# A nanobody on a deazaflavin-dependent nitroreductase

The surface this nanobody covers is a patchwork of strands, loops and one helical face, rich in charged side chains. It belongs to a deazaflavin-dependent nitroreductase from Chloroflexota, possibly one domain of the protein. Every structure and binding outcome here is computed, not measured.

Target sequence: MKDLLIKWFMSVSSLLLRLSQGRIGSKLGTQTILILHTLGRKSGQDRAIPIAYFDYEGQYLIVASNWGREKNADWYLNLKKNPHATLEIKGKRIPVIAREAQGEEYHHWWKFAIERHPPYLDYQKMTTRHIPIMLFERVS

Starting nanobody: DVQLVESGGGLVQPGGSLRLSCAASESLSSKYRVAWYRQGPGEQRELVAVIYIFGFTTYADSVKGRFTISRDNAKNMVYLLMSNLRPEDTAVYYCNRRPDGPWGQGTQVTVSS

Predicted complex (target, then binder):
């Protein structure tokens, strides 16, 4: 049931963003939304999902909370296998490479993320796993 | 809005070295990431090196071990030191702080005997 609702949400949000060139569904509450394209680690197919992101002075980042579940999201696992991805922001497709924040960099971005979106603290309490933060750089 | 200006390009022989500069148009109150890109003749622009707000750096595989990115916060400068240059490093080099922001004019590097 929850997985079907998440899939439905991703499909509808992704469609709204693409049809409106990023004008509809680009903000959800206090968060901004992009479409993340990854290469499916098993299927080899393009996987596209709507997801909240942060832009701090040109550094793009996504918190891999997976709604506080004990398993990491598929998109995170896809990026760990193949870090090349595409960010679709306001209708623009930006080719990027991902890396996972570590150590002091992680703690800085975690503090930044919970200050902007306090529910990440609740997600961390809901799971025993480390919640990753992925950083993105434009490759071209 | 802060503009970045590239300089330091020129003609250099294979195996030579060159240091590019990326200057901020005004003093900056916070640290931020800076990236160098390059675009060769008839090629798509590609990422070369990044320096992050904590001093962490990343490099394209094609330049690892030959190029070094660094920052002097007191001068609001970012540098790209290019060593052991090859003809395929010939390109216009650009720096920026925002991947979605406007590009400057760049600085031409030509590696030729």
């Amino acid at each position: 049931m929850k997985d079907l609702l998440i899939k439905w949400f991703m499909s509808v949000s992704s469609l709204l963003l693409r049809l409106s060139q990023g004008r509809i569904g680009s903000k959800l509450g206090t968060q901004t939304i992009l479409i993340l394209h990854t290469l499916g680690r098993k299927s080899g197919q393009d996987r596209a999902i709507p997801i909240a992101y942060f832009d701090y002075e040109g550094q793009y980042l996504i918190v891999a909370s997976n709604w506080g579940r004990e398993k990491n999201a598929d998109w995170y696992l896809n990026l760990k296998k193949n870090p090349h991805a595409t960010l679709e922001i306001k209708g623009k497709r930006i080719p990027v490479i991902a890396r996972e924040a570590q150590g002091e960099e992680y703690h800085h971005w975690w503090k930044f993320a919970i200050e902007r979106h306090p529910p990440y603290l609740d997600y961390q309490k809901m799971t025993t796993r480390h919640i990753p933060i992925m950083l993105f750089e434009r490759v071209s | 809005d802060v503009q970045l200006v590239e300089s330091g390009g020129g003609l250099v022989q294979p195996g030579g070295s060159l240091r590019l500069s990326c200057a901020a148009s005004e003093s900056l109150s916070s640290k931020y990431r800076v990236a160098w890109y390059r675009q060769g003749p008839g090629e798509q622009r590609e990422l070369v090196a990044v320096i992050y707000i904590f001093g962490f750096t990343t490099y394209a595989d094609s330049v690892k071990g030959r190029f070094t990115i660094s920052r002097d916060n007191a001068k609001n400068m970012v540098y790209l030191l290019m060593s052991n240059l090859r003809p395929e490093d010939t390109a216009v080099y650009y720096c920026n702080r925002r991947p979605d922001g406007p590009w400057g004019q760049g600085t031409q590097v030509t590696v030729s005997s």

Residues are numbered sequentially along each chain, without an antibody numbering scheme. Each swap is made in the working design, the best so far.

## The strands and neighboring loops

How does swapping the binder's phenylalanine 56 to glycine rate as a modification? Beneficial, the prediction says. This CDR2 ring rests on the target's Arg99, whereas glycine makes no lasting contact. Elsewhere, binder Leu47, Phe54 and Thr58 gain packing against target Glu137, Glu104 and Ile97, respectively, while binder Tyr37 leaves target Arg138 and binder Ile53 leaves target His108. Removing the ring may let the loop settle differently. Gly56 enters the working design.

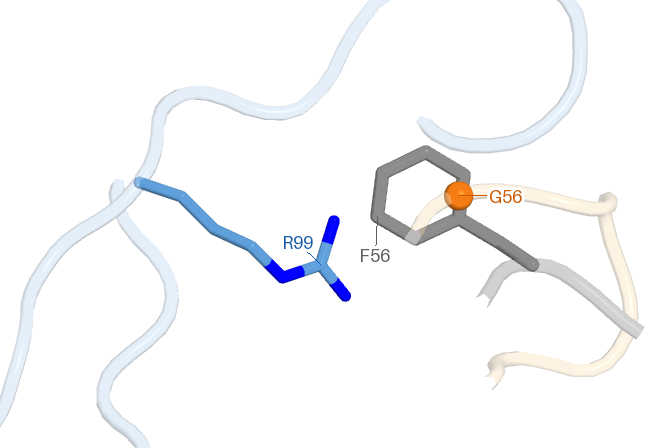
Phenylalanine 56 to glycine beside target Arg99, with the old side chain gray, the new one orange and target residues blue. These views use one predicted model apiece and draw its polar contacts as dashes; a bond that most other predictions lack is treated as absent in the text.

If the budget covers only improved binders, does arginine 33 to lysine qualify? It doesn't; predicted binding falls sharply. In CDR1, arginine lies against target Gln59 and Glu137 and forms a salt bridge with the latter. Lysine keeps that bridge and hydrogen-bonds to Gln59, but binder Tyr52 loses its hydrogen bond to target Arg99. New bonds to target Arg138 do not compensate. Charge alone seems insufficient, so Arg33 stays.

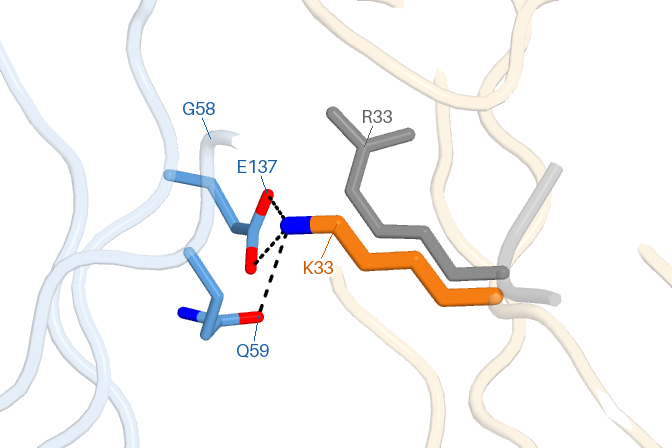
Arginine 33 to lysine, with target Gly58, Gln59 and Glu137.

Does arginine 98 to leucine make the binder stickier? No, it is modelled as much less sticky. This CDR3 arginine lies against the target's Glu57, and the leucine design has no reliable placement on the target. A greasy side chain probably suits that acidic loop poorly. The swap is dropped.

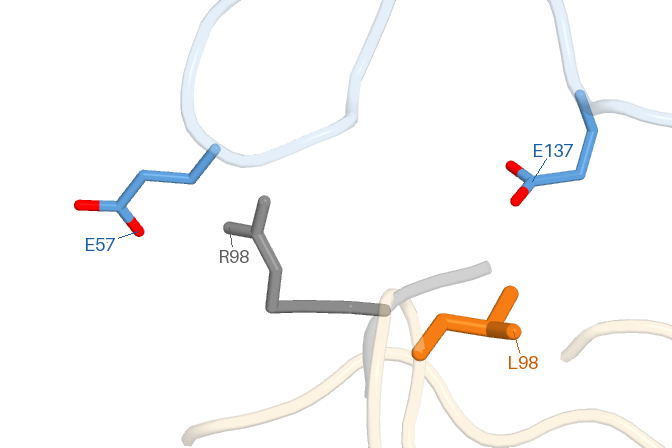
Arginine 98 to leucine near target Glu57 and Glu137.

Could threonine 58 to serine weaken the interaction? Yes, it is predicted to. The CDR2 threonine touches target Ile97, while serine, a methyl group smaller, holds no persistent contact. The binder shifts, and its Tyr52 loses a hydrogen bond to target Glu137. The methyl may help seat the loop, and Thr58 is kept.

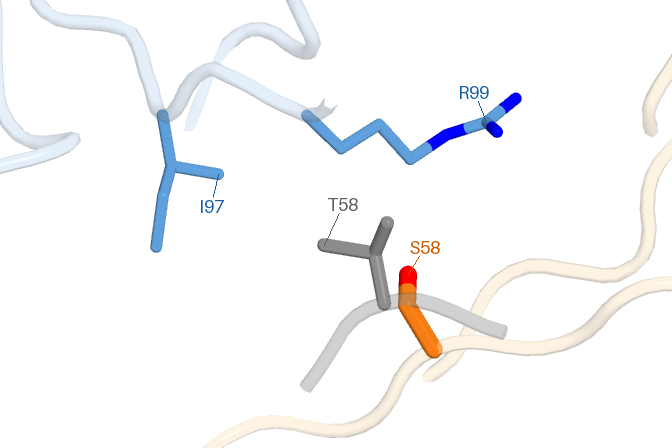
Threonine 58 to serine, with target Ile97 and Arg99.

How does arginine 33 to leucine rate? Very harmful, by prediction. Leucine can neither pair with target Glu137 as arginine does nor offer a hydrogen bond, and no convincing complex emerges. The working design is unchanged.

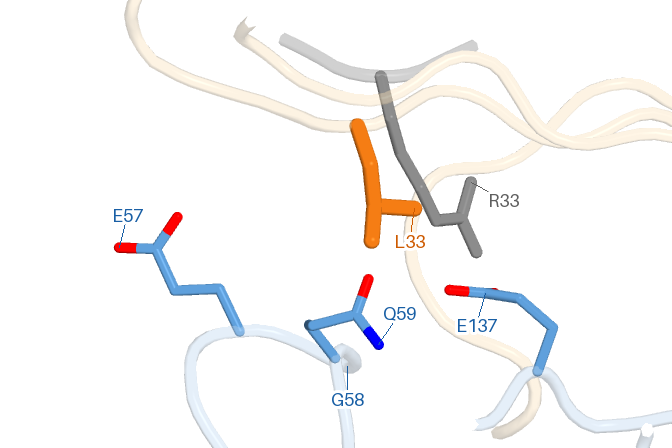
Arginine 33 to leucine beside target Glu57, Gly58, Gln59 and Glu137.

## The helix and the strands beside it

With room only for gains in binding, does phenylalanine 54 to tyrosine qualify? It doesn't; computed binding is about flat. Both rings lie against Glu104, Glu105 and His108 on the target's helix, and the added hydroxyl finds no new partner. Phe54 remains in CDR2.

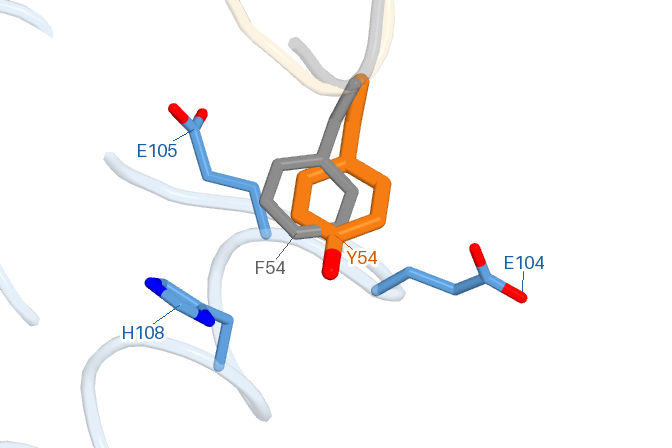
Phenylalanine 54 to tyrosine against target Glu104, Glu105 and His108.

Is the binder stickier after arginine 33 to tyrosine? No, it is expected to be far less sticky. A rigid, neutral ring replaces the charged partner of target Glu137, and the binder's position becomes uncertain. Bulk and a hydroxyl apparently cannot stand in for arginine, which stays.

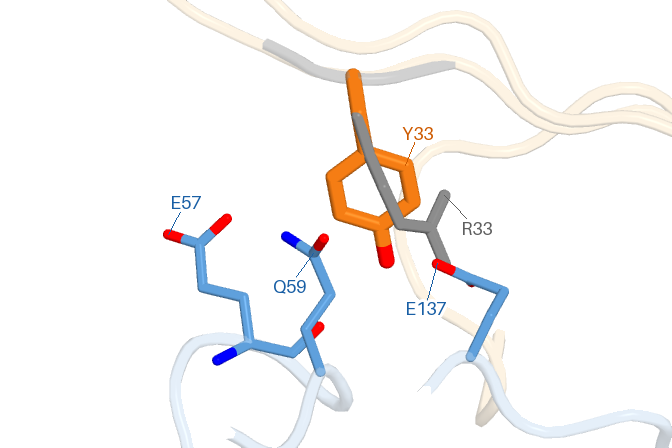
Arginine 33 to tyrosine, laid onto the earlier design's pose near target Glu57, Gln59 and Glu137.

Might arginine 33 to glutamine loosen the interaction? Yes, the predicted loss is large. Glutamine hydrogen-bonds to target Gln59 and Glu137, but the salt bridge is gone and the binder adopts a different pose. Together with the other swaps here, this suggests that the site needs both arginine's charge and its long reach and flat tip. Arg33 is retained.

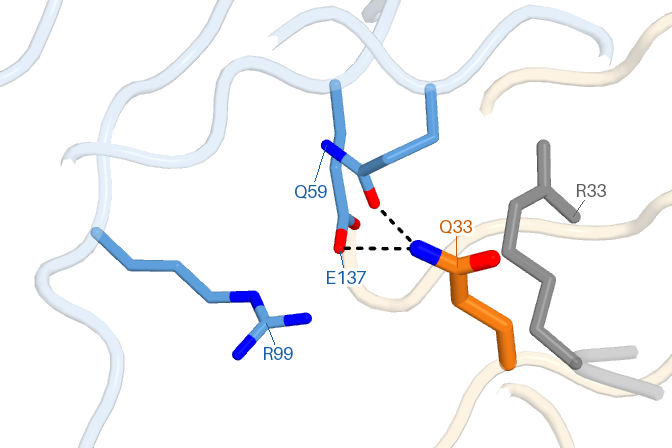
Arginine 33 to glutamine, with target Gln59, Arg99 and Glu137.

What rating does phenylalanine 54 to leucine earn? Strongly harmful, in the model. Where the ring spans target Glu104, Glu105 and His108, leucine leaves the complex without a dependable arrangement. Since tyrosine is tolerated, a broad aromatic face probably matters more than greasiness. The swap is set aside.

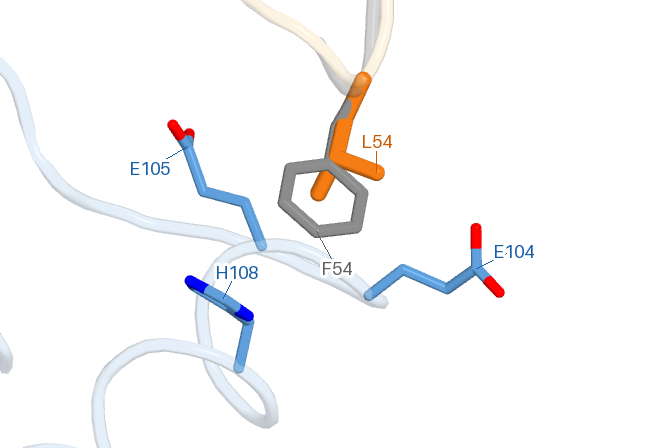
Phenylalanine 54 to leucine, laid onto the earlier design's pose at target Glu104, Glu105 and His108.

If only improvements can be funded, does tyrosine 52 to asparagine make the cut? It doesn't; predicted binding goes down. The CDR2 tyrosine hydrogen-bonds to target Arg99 and Glu137, whereas asparagine bonds to target Glu105. Binder Thr58 picks up a bond to Arg99, but binder Arg33 and Leu47 lose some packing. The exchange appears not to pay here, and Tyr52 is kept.

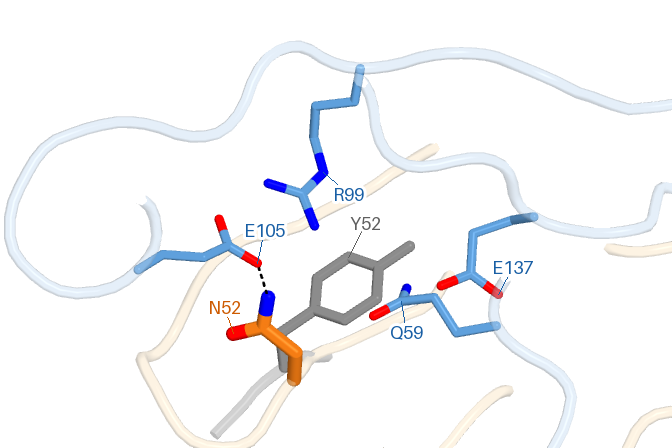
Tyrosine 52 to asparagine among target Gln59, Arg99, Glu105 and Glu137.

Does phenylalanine 54 to arginine make for a stickier binder? No, the prediction is far weaker binding. A positive charge might seem suited to target Glu104 and Glu105, yet this design yields no trustworthy pose. The loss of the aromatic ring is again the likely cause. Phe54 stays.

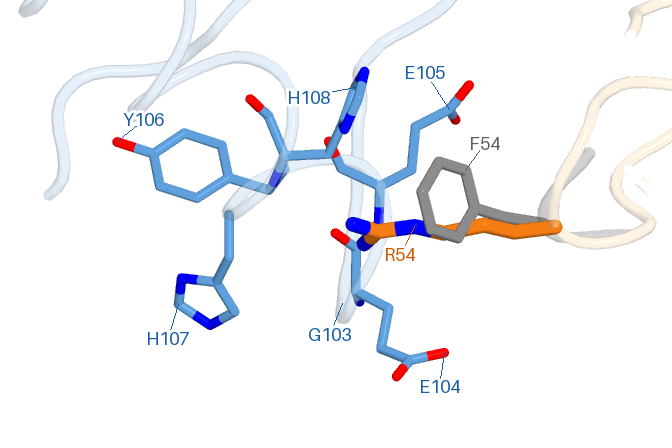
Phenylalanine 54 to arginine, laid onto the earlier design's pose along target Gly103 to His108.

## Around the target's Gln59 and Glu137

Could tyrosine 32 to asparagine weaken binding? Unlikely; it is predicted to strengthen it. This CDR1 tyrosine only grazes target Glu57, and asparagine only brushes target Gln59 and Trp109, so direct contacts explain little. Binder Asp100 gains a salt bridge with target Arg138, and binder Thr58 meets target Glu137, although binder Arg33 and Leu47 lose some packing. The smaller residue may allow better seating. Asn32 joins Gly56 in the working design.

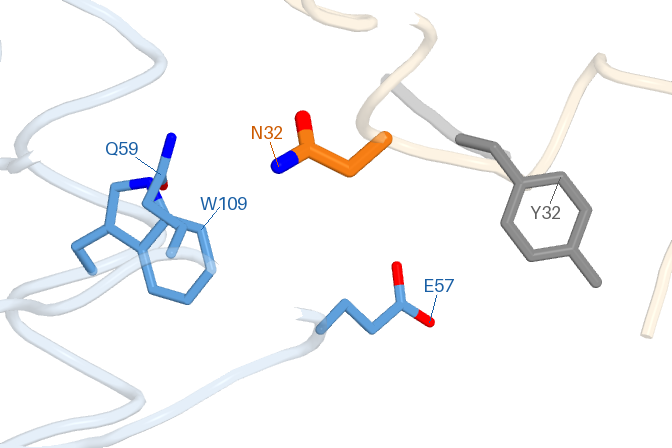
Tyrosine 32 to asparagine near target Glu57, Gln59 and Trp109.

How does tyrosine 52 to threonine rate? Beneficial, as computed. The tyrosine's contacts with target Arg99 and Glu137 give way to a hydrogen bond with target Glu105. Binder Thr58 now bonds to Arg99, while binder Pro99 leaves target Gly58. Asparagine makes the same new bonds at position 52 yet fares worse than tyrosine, so these cannot be the whole explanation. Threonine's branched shape or the presence of Asn32 may matter. Thr52 is carried forward.

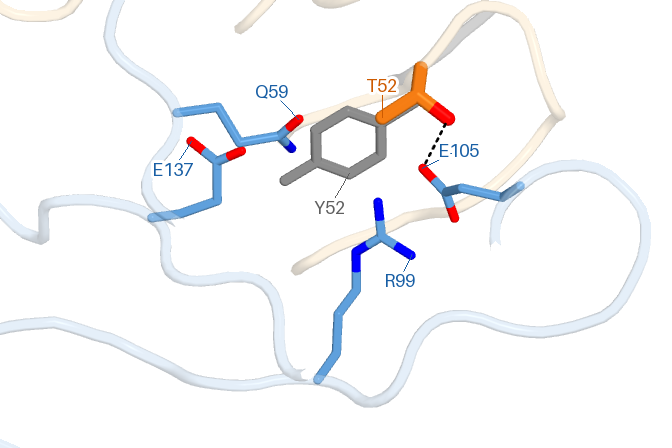
Tyrosine 52 to threonine among target Gln59, Arg99, Glu105 and Glu137.

On a budget reserved for better binding, does arginine 33 to lysine qualify in this working design? It doesn't; modelled binding drops, though less steeply than before. Lysine again keeps the salt bridge to target Glu137 and bonds to target Gln59. Binder Asp61 gains contact with target His84, but binder Arg97 loses its salt bridge to target Glu57. Arginine may better support the surrounding contacts, and it stays.

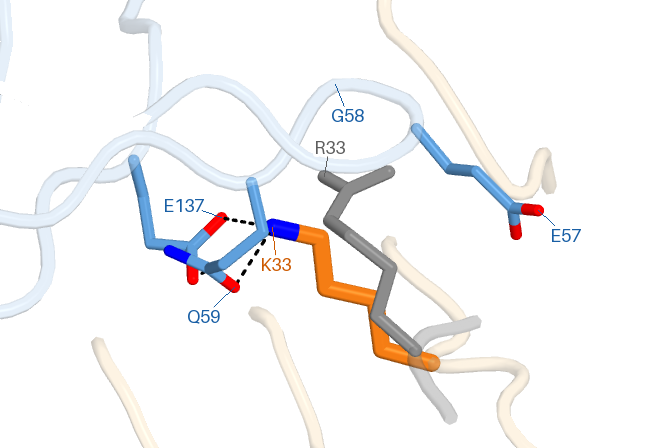
Arginine 33 to lysine beside target Glu57, Gly58, Gln59 and Glu137.

Does asparagine 32 to tyrosine make this binder stickier? No, it is predicted to be much less sticky. In the working design, asparagine now hydrogen-bonds to target Gln59, while the restored tyrosine finds no stable contact. The small amide seems a better fit for this polar spot, and Asn32 is kept.

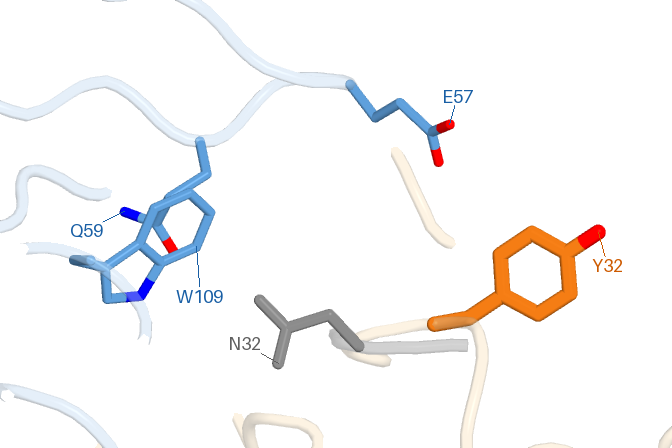
Asparagine 32 to tyrosine near target Glu57, Gln59 and Trp109.

## What this surface wants

The best design carries tyrosine 32 to asparagine, tyrosine 52 to threonine and phenylalanine 56 to glycine. Its predicted binding is far better than the starting nanobody's, with moderate confidence in the modelled interface.

Best design: DVQLVESGGGLVQPGGSLRLSCAASESLSSKNRVAWYRQGPGEQRELVAVITIFGGTTYADSVKGRFTISRDNAKNMVYLLMSNLRPEDTAVYYCNRRPDGPWGQGTQVTVSS

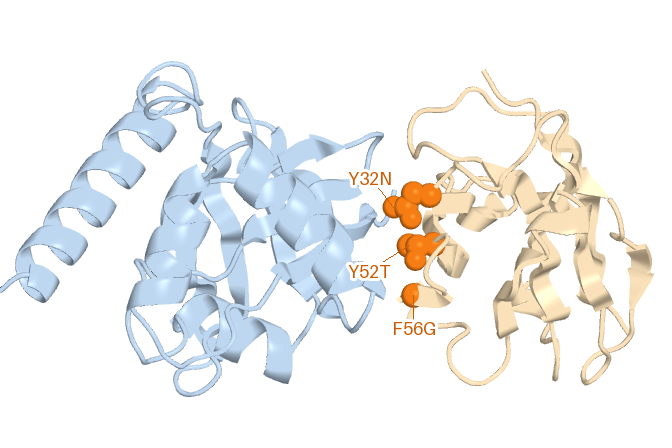
The whole final complex, with the target pale blue, the binder pale orange and side chains that differ from the start as orange spheres.

The predictions favor two anchors on the binder: arginine at 33, paired with target Glu137, and an aromatic ring at 54, lying on the target's helix. Around them they favor small residues: Asn32 bonding to target Gln59, Thr52 bonding to target Glu105, Gly56, and Thr58 against target Ile97, Arg99 and Glu137.

Binder Arg97 and Asp100 add salt bridges to target Glu57 and Arg138, and binder Leu47 pairs backbones with target Val139, though none of these is tested by a swap.

The predictions disfavor every replacement tried at 33, including lysine, as well as leucine or arginine at 54, leucine at 98, serine at 58 and tyrosine at 32. Asparagine at 52 also loses ground in the one setting tried.